User: The target is GlcNAc-PI de-N-acetylase from Hyphomicrobiales: MLQPGDFHHCVIIMAHPDDEILWASSILAAAKKVVLCYGDTADAAVSRGRAALLRDFPLTSVMGLNIRESRSFLTTNWDRPIETAYGIQCGLDRDGYARNFELVAAAIAEHVGEGDLVVTHNPWGEYGHEEHVQVYRAVSALRKERDFRLVVTGYAGDRVLSFMEMNMPRLGHSITLPTDKSLALSLKQHYQKHDSWTWDDGYVWPDQELFYEVTAVDAPLRPVRGPMASLPMNMLLIDGHLPIWHRVLRRSKRTLLVALDRVIGSLRGKR

The starting binder is this nanobody: QVQLQESGGGLVQAGGSLRLSCAASGNILSSNPNGWYRQAPGKEREFVAAILPTGRLLYADSVKGRFTISRDNAKNTVYLQMNSLKPEDTAVYYCASIYYGYWGQGTQVTVSS

Predicted starting complex, target first:
């Protein structure tokens, strides 16, 4: 059974700079190592900002790798997800996405020891991010060669709720931990200082974060039947780059989603 | 301090071969993937090949079967053997220390038709 003390000296492995504070603030200060995989993006200014913020990051446990993001984001059919050995079947840049798996897997092997507790992205990618699923897949694949405990975040956005339910046979009981909002906000300011905060400025951290231990990594996905079951989760209200409503009232609204920006998926696509 | 220096570029006719070398001035090969990227005018830099610390090799689909990456740890050097060159292989080729983002200055490869 997971206990709060089990997270002492854990290893956190996340896809992008910002994921460590968005999805794991409750355990971040307790981690002995935090690896952020995709430091390089198509946006050179964001890439320079990520390099700068990681050089003087306030927590010495945090390190970044300069792996270039693939163009896979928002290209998967989350209504009919197809798992692959390197993540999930995406609609674009499949070769670059698959190559990134090898780079991520090799890095994970250098930072995960026998008997560690490793915390990473969930197999549904929080809100359906292909690179989050890829990082999960790389960590889960290492368990075939090395004995460590695997823990995933309990965040889920609208588009992946059925896929989360399909994954439940792989998961054990959940645990909740109090969010470290003051640390998360302080680190957000560090990202903003380097012009590298690309997440919703209006995001509000929950009071508690939920985690699941992965106890049966090879269990088959369960078909979804009927109304969705009530599942413990941190629900994300960010699908539909449009907002809206209560939150806003709305999102970075993005107003509109910018129309022009209208750019569909644009703000999140920058990751 | 790590520096990467490419050599071996030049002009070659289609169907020809070149061998690129990347000499490293620091001990960077044992725990970091080293690789080759290329950039043609007006295009983004793209992945070509990498060798992982374990010896595992990665290639872009556009070069599989024609290019071979290798490493000589005693000489602290990474090589790219390029065979059956095509005009679309024309680019500046960069050696990289991938996890840490170190890059060489680049070497020009021009493949004439």
């Amino acid at each position: 059974m997971l206990q709060p003390g089990d997270f002492h000296h854990c290893v956190i492995i996340m896809a992008h700079p910002d994921d460590e504070i968005l999805w794991a603030s409750s355990i971040l200060a307790a981690a002995k190592k935090v690896v952020l995989c995709y430091g390089d993006t198509a946006d050179a200014a964001v890439s320079r900002g990520r390099a700068a913020l990681l050089r003087d990051f306030p927590l010495t446990s945090v390190m970044g790798l300069n792996i270039r993001e693939s163009r896979s984001f928002l290209t998967t059919n989350w209504d009919r997800p197809i798992e692959t050995a390197y993540g999930i079947q995406c609609g674009l840049d499949r070769d670059g996405y698959a190559r990134n798996f090898e780079l991520v897997a090799a890095a994970i092997a250098e930072h995960v020891g026998e008997g560690d507790l490793v915390v990473t992205h969930n197999p549904w990618g929080e809100y359906g991010h292909e690179e989050h699923v890829q990082v999960y897949r790389a960590v889960s694949a290492l368990r075939k060669e090395r004995d460590f405990r695997l823990v995933v975040t309990g965040y889920a956005g609208d588009r992946v709720l059925s896929f989360m339910e399909m994954n439940m046979p792989r998961l054990g009981h959940s645990i909740t931990l109090p969010t470290d909002k003051s640390l998360a906000l302080s680190l957000k300011q560090h990202y903003q200082k380097h012009d590298s905060w690309t997440w919703d400025d209006g995001y509000v951290w929950p009071d508690q974060e939920l985690f699941y231990e992965v106890t049966a990594v090879d269990a088959p996905l369960r078909p979804v039947r009927g109304p969705m079951a009530s599942l413990p989760m941190n629900m994300l209200l960010i699908d539909g780059h449009l907002p809206i409503w209560h939150r806003v009232l709305r999102r970075s609204k993005r107003t509109l989603l910018v129309a022009l920006d209208r750019v569909i998926g644009s703000l999140r696509g920058k990751r | 301090q790590v520096q990467l220096q490419e050599s071996g570029g030049g002009l070659v006719q289609a169907g020809g071969s070149l061998r690129l070398s990347c000499a490293a001035s620091g001990n960077i090969l044992s725990s970091n993937p080293n690789g080759w990227y290329r950039q043609a005018p007006g295009k983004e830099r793209e992945f070509v090949a990498a060798i992982l610390p374990t010896g595992r090799l990665l290639y872009a689909d556009s070069v599989k079967g024609r290019f071979t990456i290798s490493r000589d740890n005693a000489k602290n050097t990474v090589y790219l053997q390029m065979n059956s060159l095509k005009p679309e292989d024309t680019a500046v080729y960069y050696c990289a220390s991938i996890y840490y983002g170190y890059w060489g200055q680049g070497t020009q490869v021009t493949v004439s038709s």

Where do they meet?

Model: The target's site combines helical residues Asp95, Arg99, Glu102, Leu103, Ala106 and Ala107 with a strand and loop spanning Gly64 to Ile67. Numbering runs sequentially along each chain, without an antibody scheme. All structures and binding effects here are computed, not measured.

User: For the first trial, does Ser31→Thr + Tyr59→Met improve the binder's affinity?

Model: Yes, predicted affinity improves. Neither position 31 in CDR1 nor 59 in CDR2 holds a stable contact with the target, before or after, so contacts don't explain the gain. This variant becomes the working design.

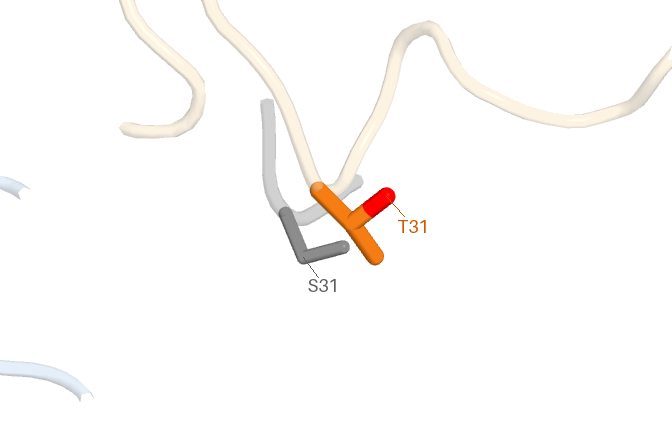
Ser31→Thr has no target residue near enough to draw; close-ups show old side chains gray, new ones orange and target residues blue. Each close-up shows one of several predicted models, with close polar atoms joined by dashes; a bond that most other predictions lack is treated as absent in the text.

User: Does Leu52→Ser + Tyr99→Arg impair binding?

Model: Yes, predicted binding is severely impaired. The binder's Tyr99, in CDR3, nestles against target Leu65, Ile67 and Ala107, hydrogen-bonds to the backbone of Leu103 and Ala107, and pairs backbone to backbone with Asn66. Leu52, in CDR2, only grazes target Glu102, Leu103 and Ala106. The variant cannot be placed reliably. Arginine probably suits that largely nonpolar patch poorly, but either substitution could be responsible.

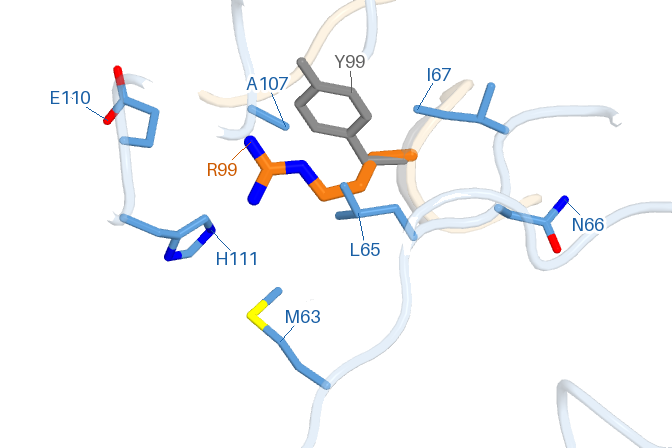
Tyr99→Arg is overlaid on the earlier pose, near target Leu65, Asn66, Ile67 and Ala107.

User: Is complex formation favored or disfavored by Tyr99→Val?

Model: Strongly disfavored, the predictions say. Valine still touches target Leu65 and Ala107 but loses Ile67 and the hydrogen bonds. This lone substitution suggests that tyrosine's reach and hydroxyl offer something a small hydrophobic side chain cannot.

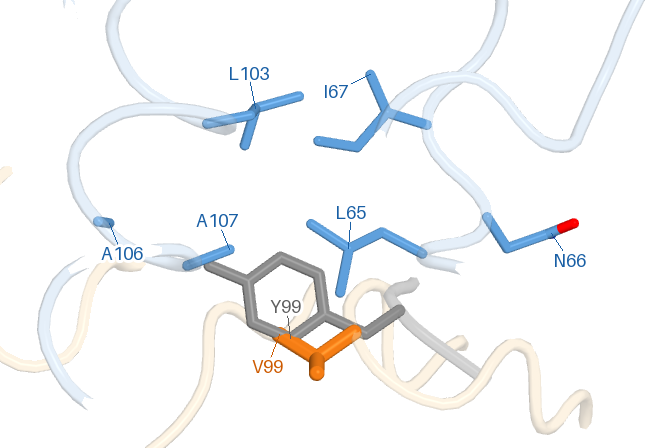
Tyr99→Val is shown with target Leu65, Asn66, Ile67, Leu103 and Ala107.

User: Claim: Ile98→Phe + Gly101→Arg beats the working design. Agree or disagree?

Model: Disagree; it is predicted to bind far worse. In CDR3, Ile98 rests against target Leu103, while Gly101 skims target Asn66. With both enlarged, no dependable binding arrangement emerges. Crowding is plausible, though the two effects cannot be separated.

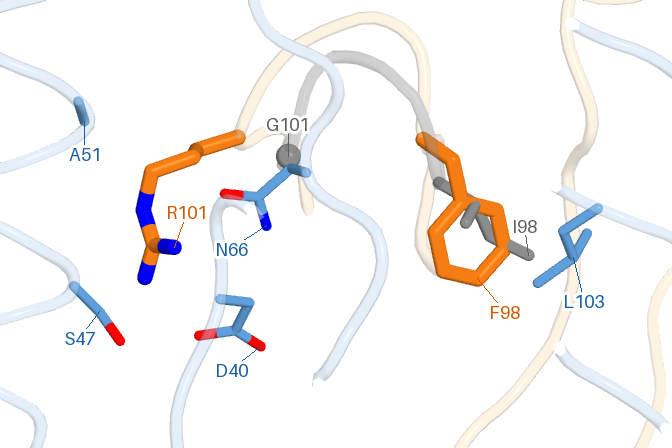
Ile98→Phe + Gly101→Arg is overlaid on the earlier pose, with target Asp40, Ser47, Ala51, Asn66 and Leu103.

User: Does Thr54→Asn + Leu58→Glu improve affinity?

Model: No, predicted affinity drops sharply. In CDR2, Thr54 has no lasting target contact, but Leu58 lies against target Glu102 and Leu103. The variant's placement is uncertain. Glutamate would replace a nonpolar contact with a negative charge beside Glu102, making it the likelier cause.

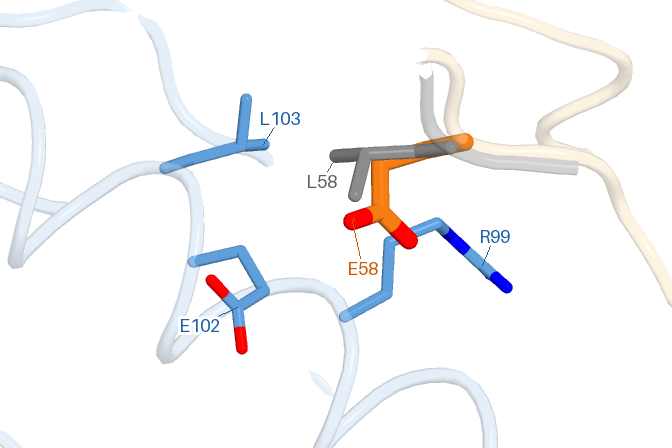
Leu58→Glu is shown with target Arg99, Glu102 and Leu103.

User: Does Leu57→Thr + Gly101→Asn impair binding?

Model: Yes, modelled binding is much weaker. Position 57, in CDR2, makes no consistent target contact with either side chain. The binder's Asn101 presses against target Asn66 and hydrogen-bonds to it, where glycine hardly reached. These contacts don't explain the loss: gaining a hydrogen bond need not improve a design.

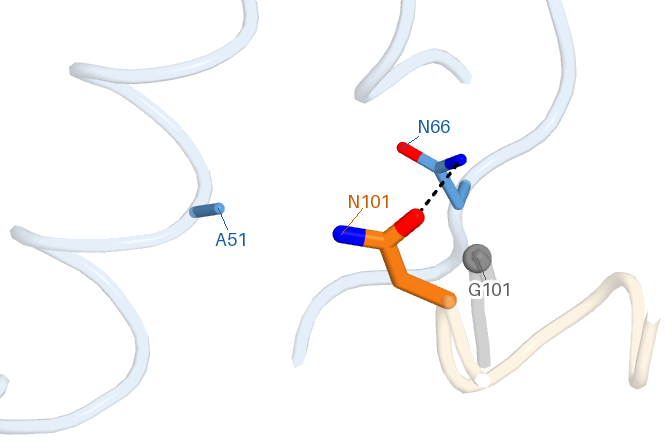
Gly101→Asn is shown with target Ala51 and Asn66.

User: Does Leu52→Arg + Tyr99→Trp favor or disfavor the complex?

Model: It heavily disfavors the predicted complex. The binder's Leu52 lightly touches the target helix and Tyr99 bridges helix and strand, whereas the variant has no trustworthy fit. Tryptophan is aromatic but bulkier and lacks the hydroxyl, which may matter, though arginine at 52 could also interfere.

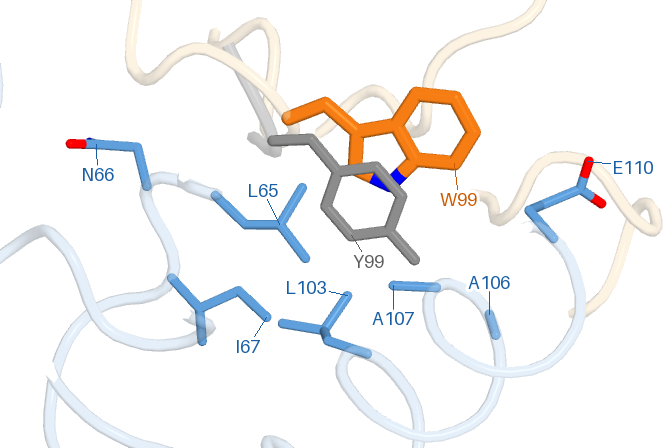
Tyr99→Trp is overlaid on the earlier pose, near target Leu65, Ile67, Leu103 and Ala107.

User: Claim: Leu52→Asn + Arg56→Asn makes a better binder. Agree or disagree?

Model: Disagree; it is expected to bind much worse. Arg56, in CDR2, forms a salt bridge with target Glu102, which neutral asparagine cannot reproduce. The variant's contacts are unresolved, and making binder position 52 polar may contribute too.

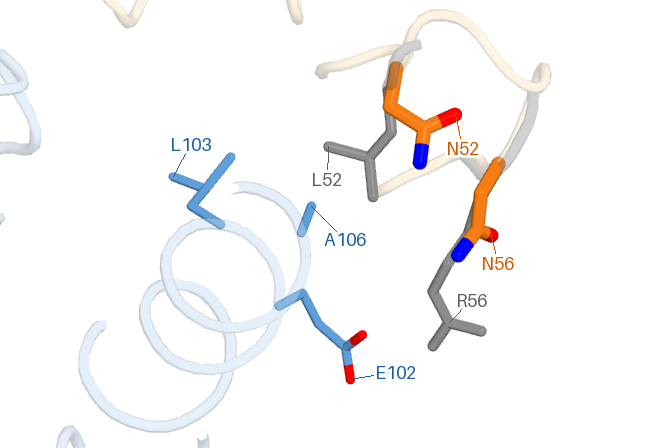
Leu52→Asn + Arg56→Asn is overlaid on the earlier pose, with target Glu102, Leu103 and Ala106.

User: Does Arg56→Phe alone improve affinity?

Model: No, computed affinity falls steeply. Phenylalanine has no charge to pair with target Glu102, and the binder no longer docks convincingly. With nothing else changed, this trial points more directly to the salt bridge's importance.

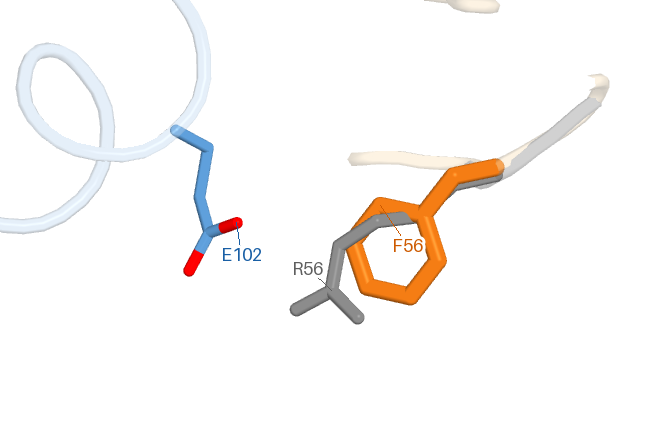
Arg56→Phe is overlaid on the earlier pose beside target Glu102.

User: Is binding impaired by Leu58→Asn + Tyr100→Asn?

Model: Yes, predicted binding suffers greatly. The binder's Leu58 leans on target Glu102 and Leu103, while Tyr100, in CDR3, just brushes target Asn66. Where the variant sits is unclear. Losing leucine's nonpolar surface is a reasonable explanation, though this trial doesn't isolate it.

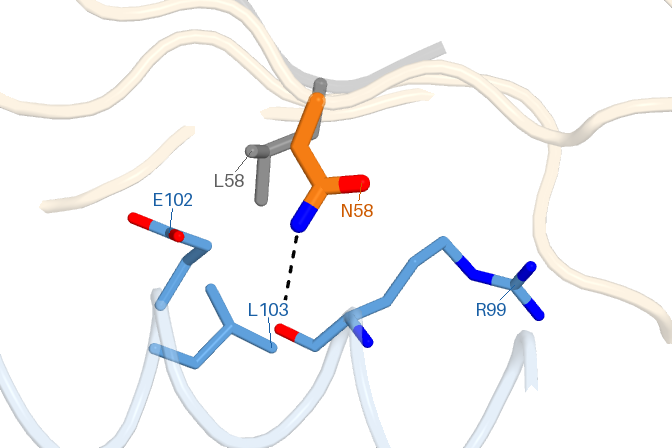
Leu58→Asn is shown with target Arg99, Glu102 and Leu103.

User: Is complex formation favored or disfavored by Arg56→Lys + Leu57→Ile?

Model: Favored, according to the predictions. Lysine keeps the salt bridge to target Glu102, consistent with a need for positive charge there. Isoleucine, like leucine before it, has no persistent target contact. The contacts don't reveal which substitution helps, and both join the working design.

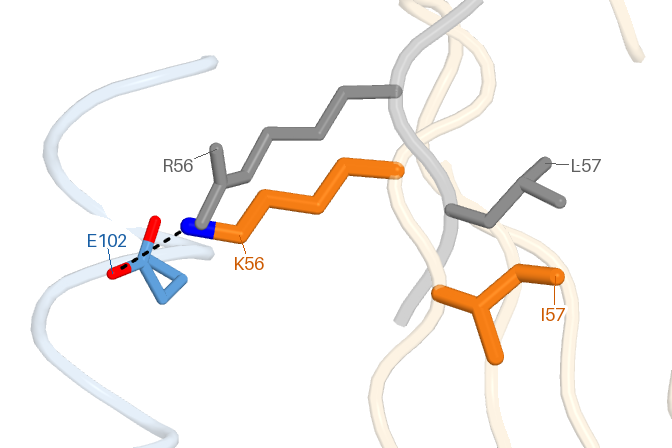
Arg56→Lys + Leu57→Ile is shown with target Glu102.

User: Claim: Lys56→His + Tyr99→Phe improves on that design. Agree or disagree?

Model: Disagree; predicted binding is far worse. Histidine is mostly uncharged at neutral pH, so it is a poor salt-bridge partner for target Glu102. Phenylalanine keeps the ring but lacks tyrosine's hydroxyl for bonding to the target backbone at Leu103 and Ala107. Either loss might explain why no clear binding mode appears.

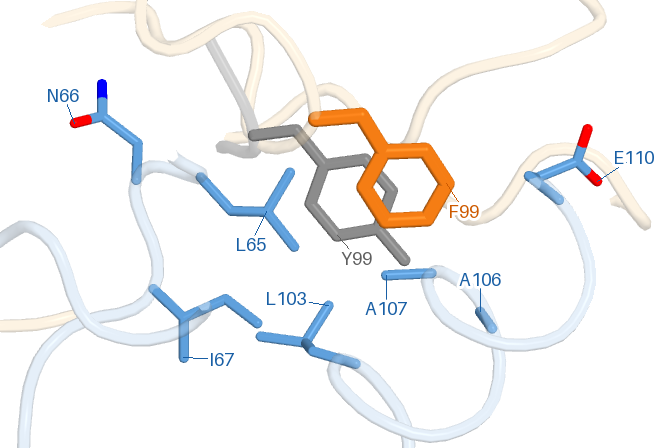
Tyr99→Phe is shown with target Leu65, Ile67, Leu103 and Ala107.

User: Does Leu58→Arg raise affinity?

Model: No, expected affinity plunges. In the working design, Leu58 fits against target Arg99, Glu102 and Leu103; with arginine, the binder's position becomes doubtful. Although Glu102 could attract it, Arg99 could repel it. Since glutamate and asparagine variants also fare badly, nonpolar fit seems to matter most here.

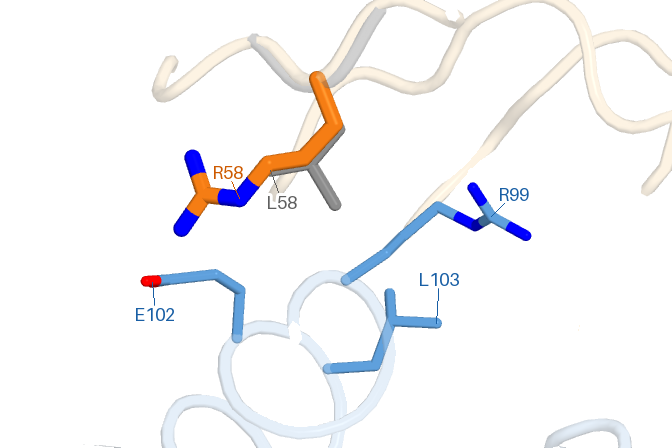
Leu58→Arg is overlaid on the earlier pose, with target Arg99, Glu102 and Leu103.

User: Does Leu52→Gln + Leu58→Phe impair binding?

Model: Yes, the predicted loss is large. Both binder leucines face the target helix around Glu102 and Leu103, and their replacements yield no reliable interface. Phenylalanine is nonpolar, so shape may also matter at 58, but glutamine at 52 could account for the loss instead.

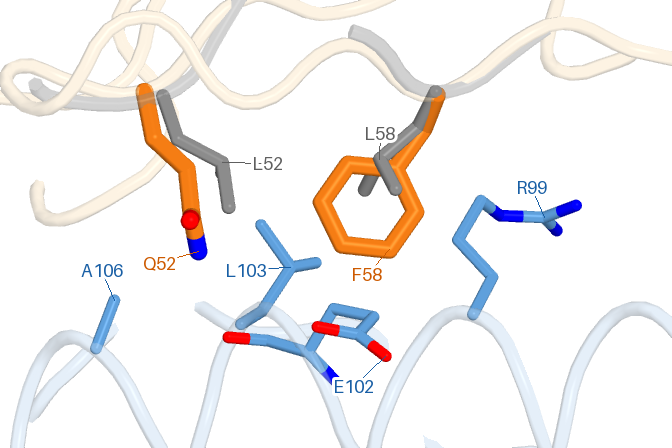
Leu52→Gln + Leu58→Phe is overlaid on the earlier pose, with target Arg99, Glu102, Leu103 and Ala106.

User: Is the complex favored or disfavored by Asn32→Ser?

Model: Favored, as modelled. Neither side chain at this CDR1 position steadily touches the target, so contacts leave the gain unexplained. Ser32 enters the working design.

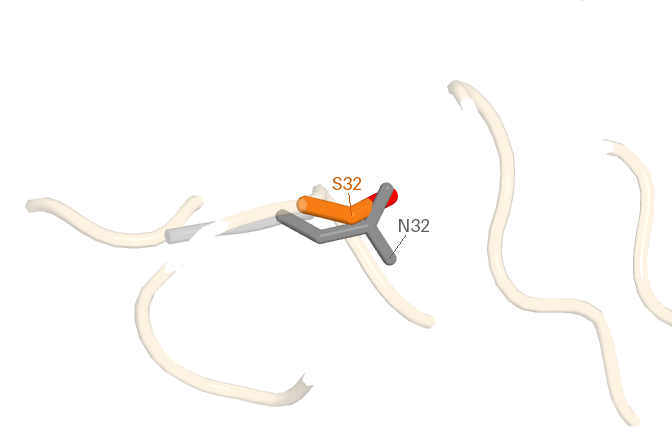
Asn32→Ser is shown with no target residue close enough to draw.

User: Which design is best overall?

Model: The one carrying Ser31→Thr + Asn32→Ser + Arg56→Lys + Leu57→Ile + Tyr59→Met. It is predicted to bind far better than the start, and its interface is modelled with confidence.

Its sequence is: QVQLQESGGGLVQAGGSLRLSCAASGNILSTSPNGWYRQAPGKEREFVAAILPTGKILMADSVKGRFTISRDNAKNTVYLQMNSLKPEDTAVYYCASIYYGYWGQGTQVTVSS

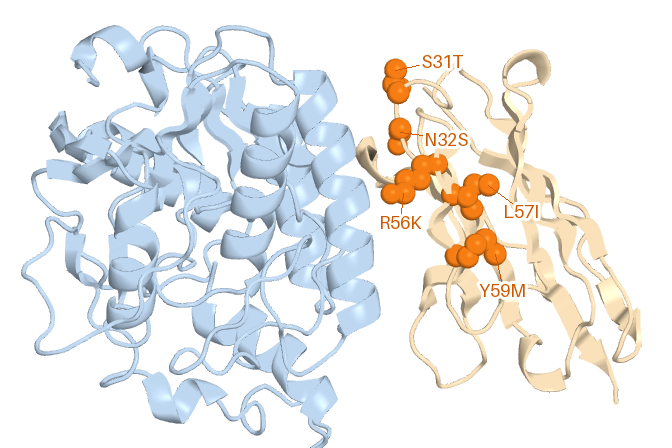
The final complex shows the target in pale blue and the binder in pale orange, with side chains changed from the start as orange spheres.

User: What does this target want from a binder?

Model: The predictions favor three binder anchors: tyrosine at 99, spanning target Leu65, Ile67 and Ala107 while hydrogen-bonding to the target backbone; a positive charge at 56, lysine in the best design, for target Glu102; and leucine at 58 against target Glu102 and Leu103.

Around them, binder Pro33 and Ile98 meet target Leu103, binder Leu52 meets target Ala106, and framework Phe47 meets target Arg99. Binder Asp61 remains near the like-charged target Asp95, with its effect untested.

The predicted gains all preserve the anchors' chemistry and mostly involve positions without stable target contacts. The predictions argue against removing the charge at 56, adding charge at 58 or shrinking Tyr99. Less certainly, because the evidence comes from paired substitutions, they also discourage replacing binder Leu52, Ile98, Tyr100 or Gly101.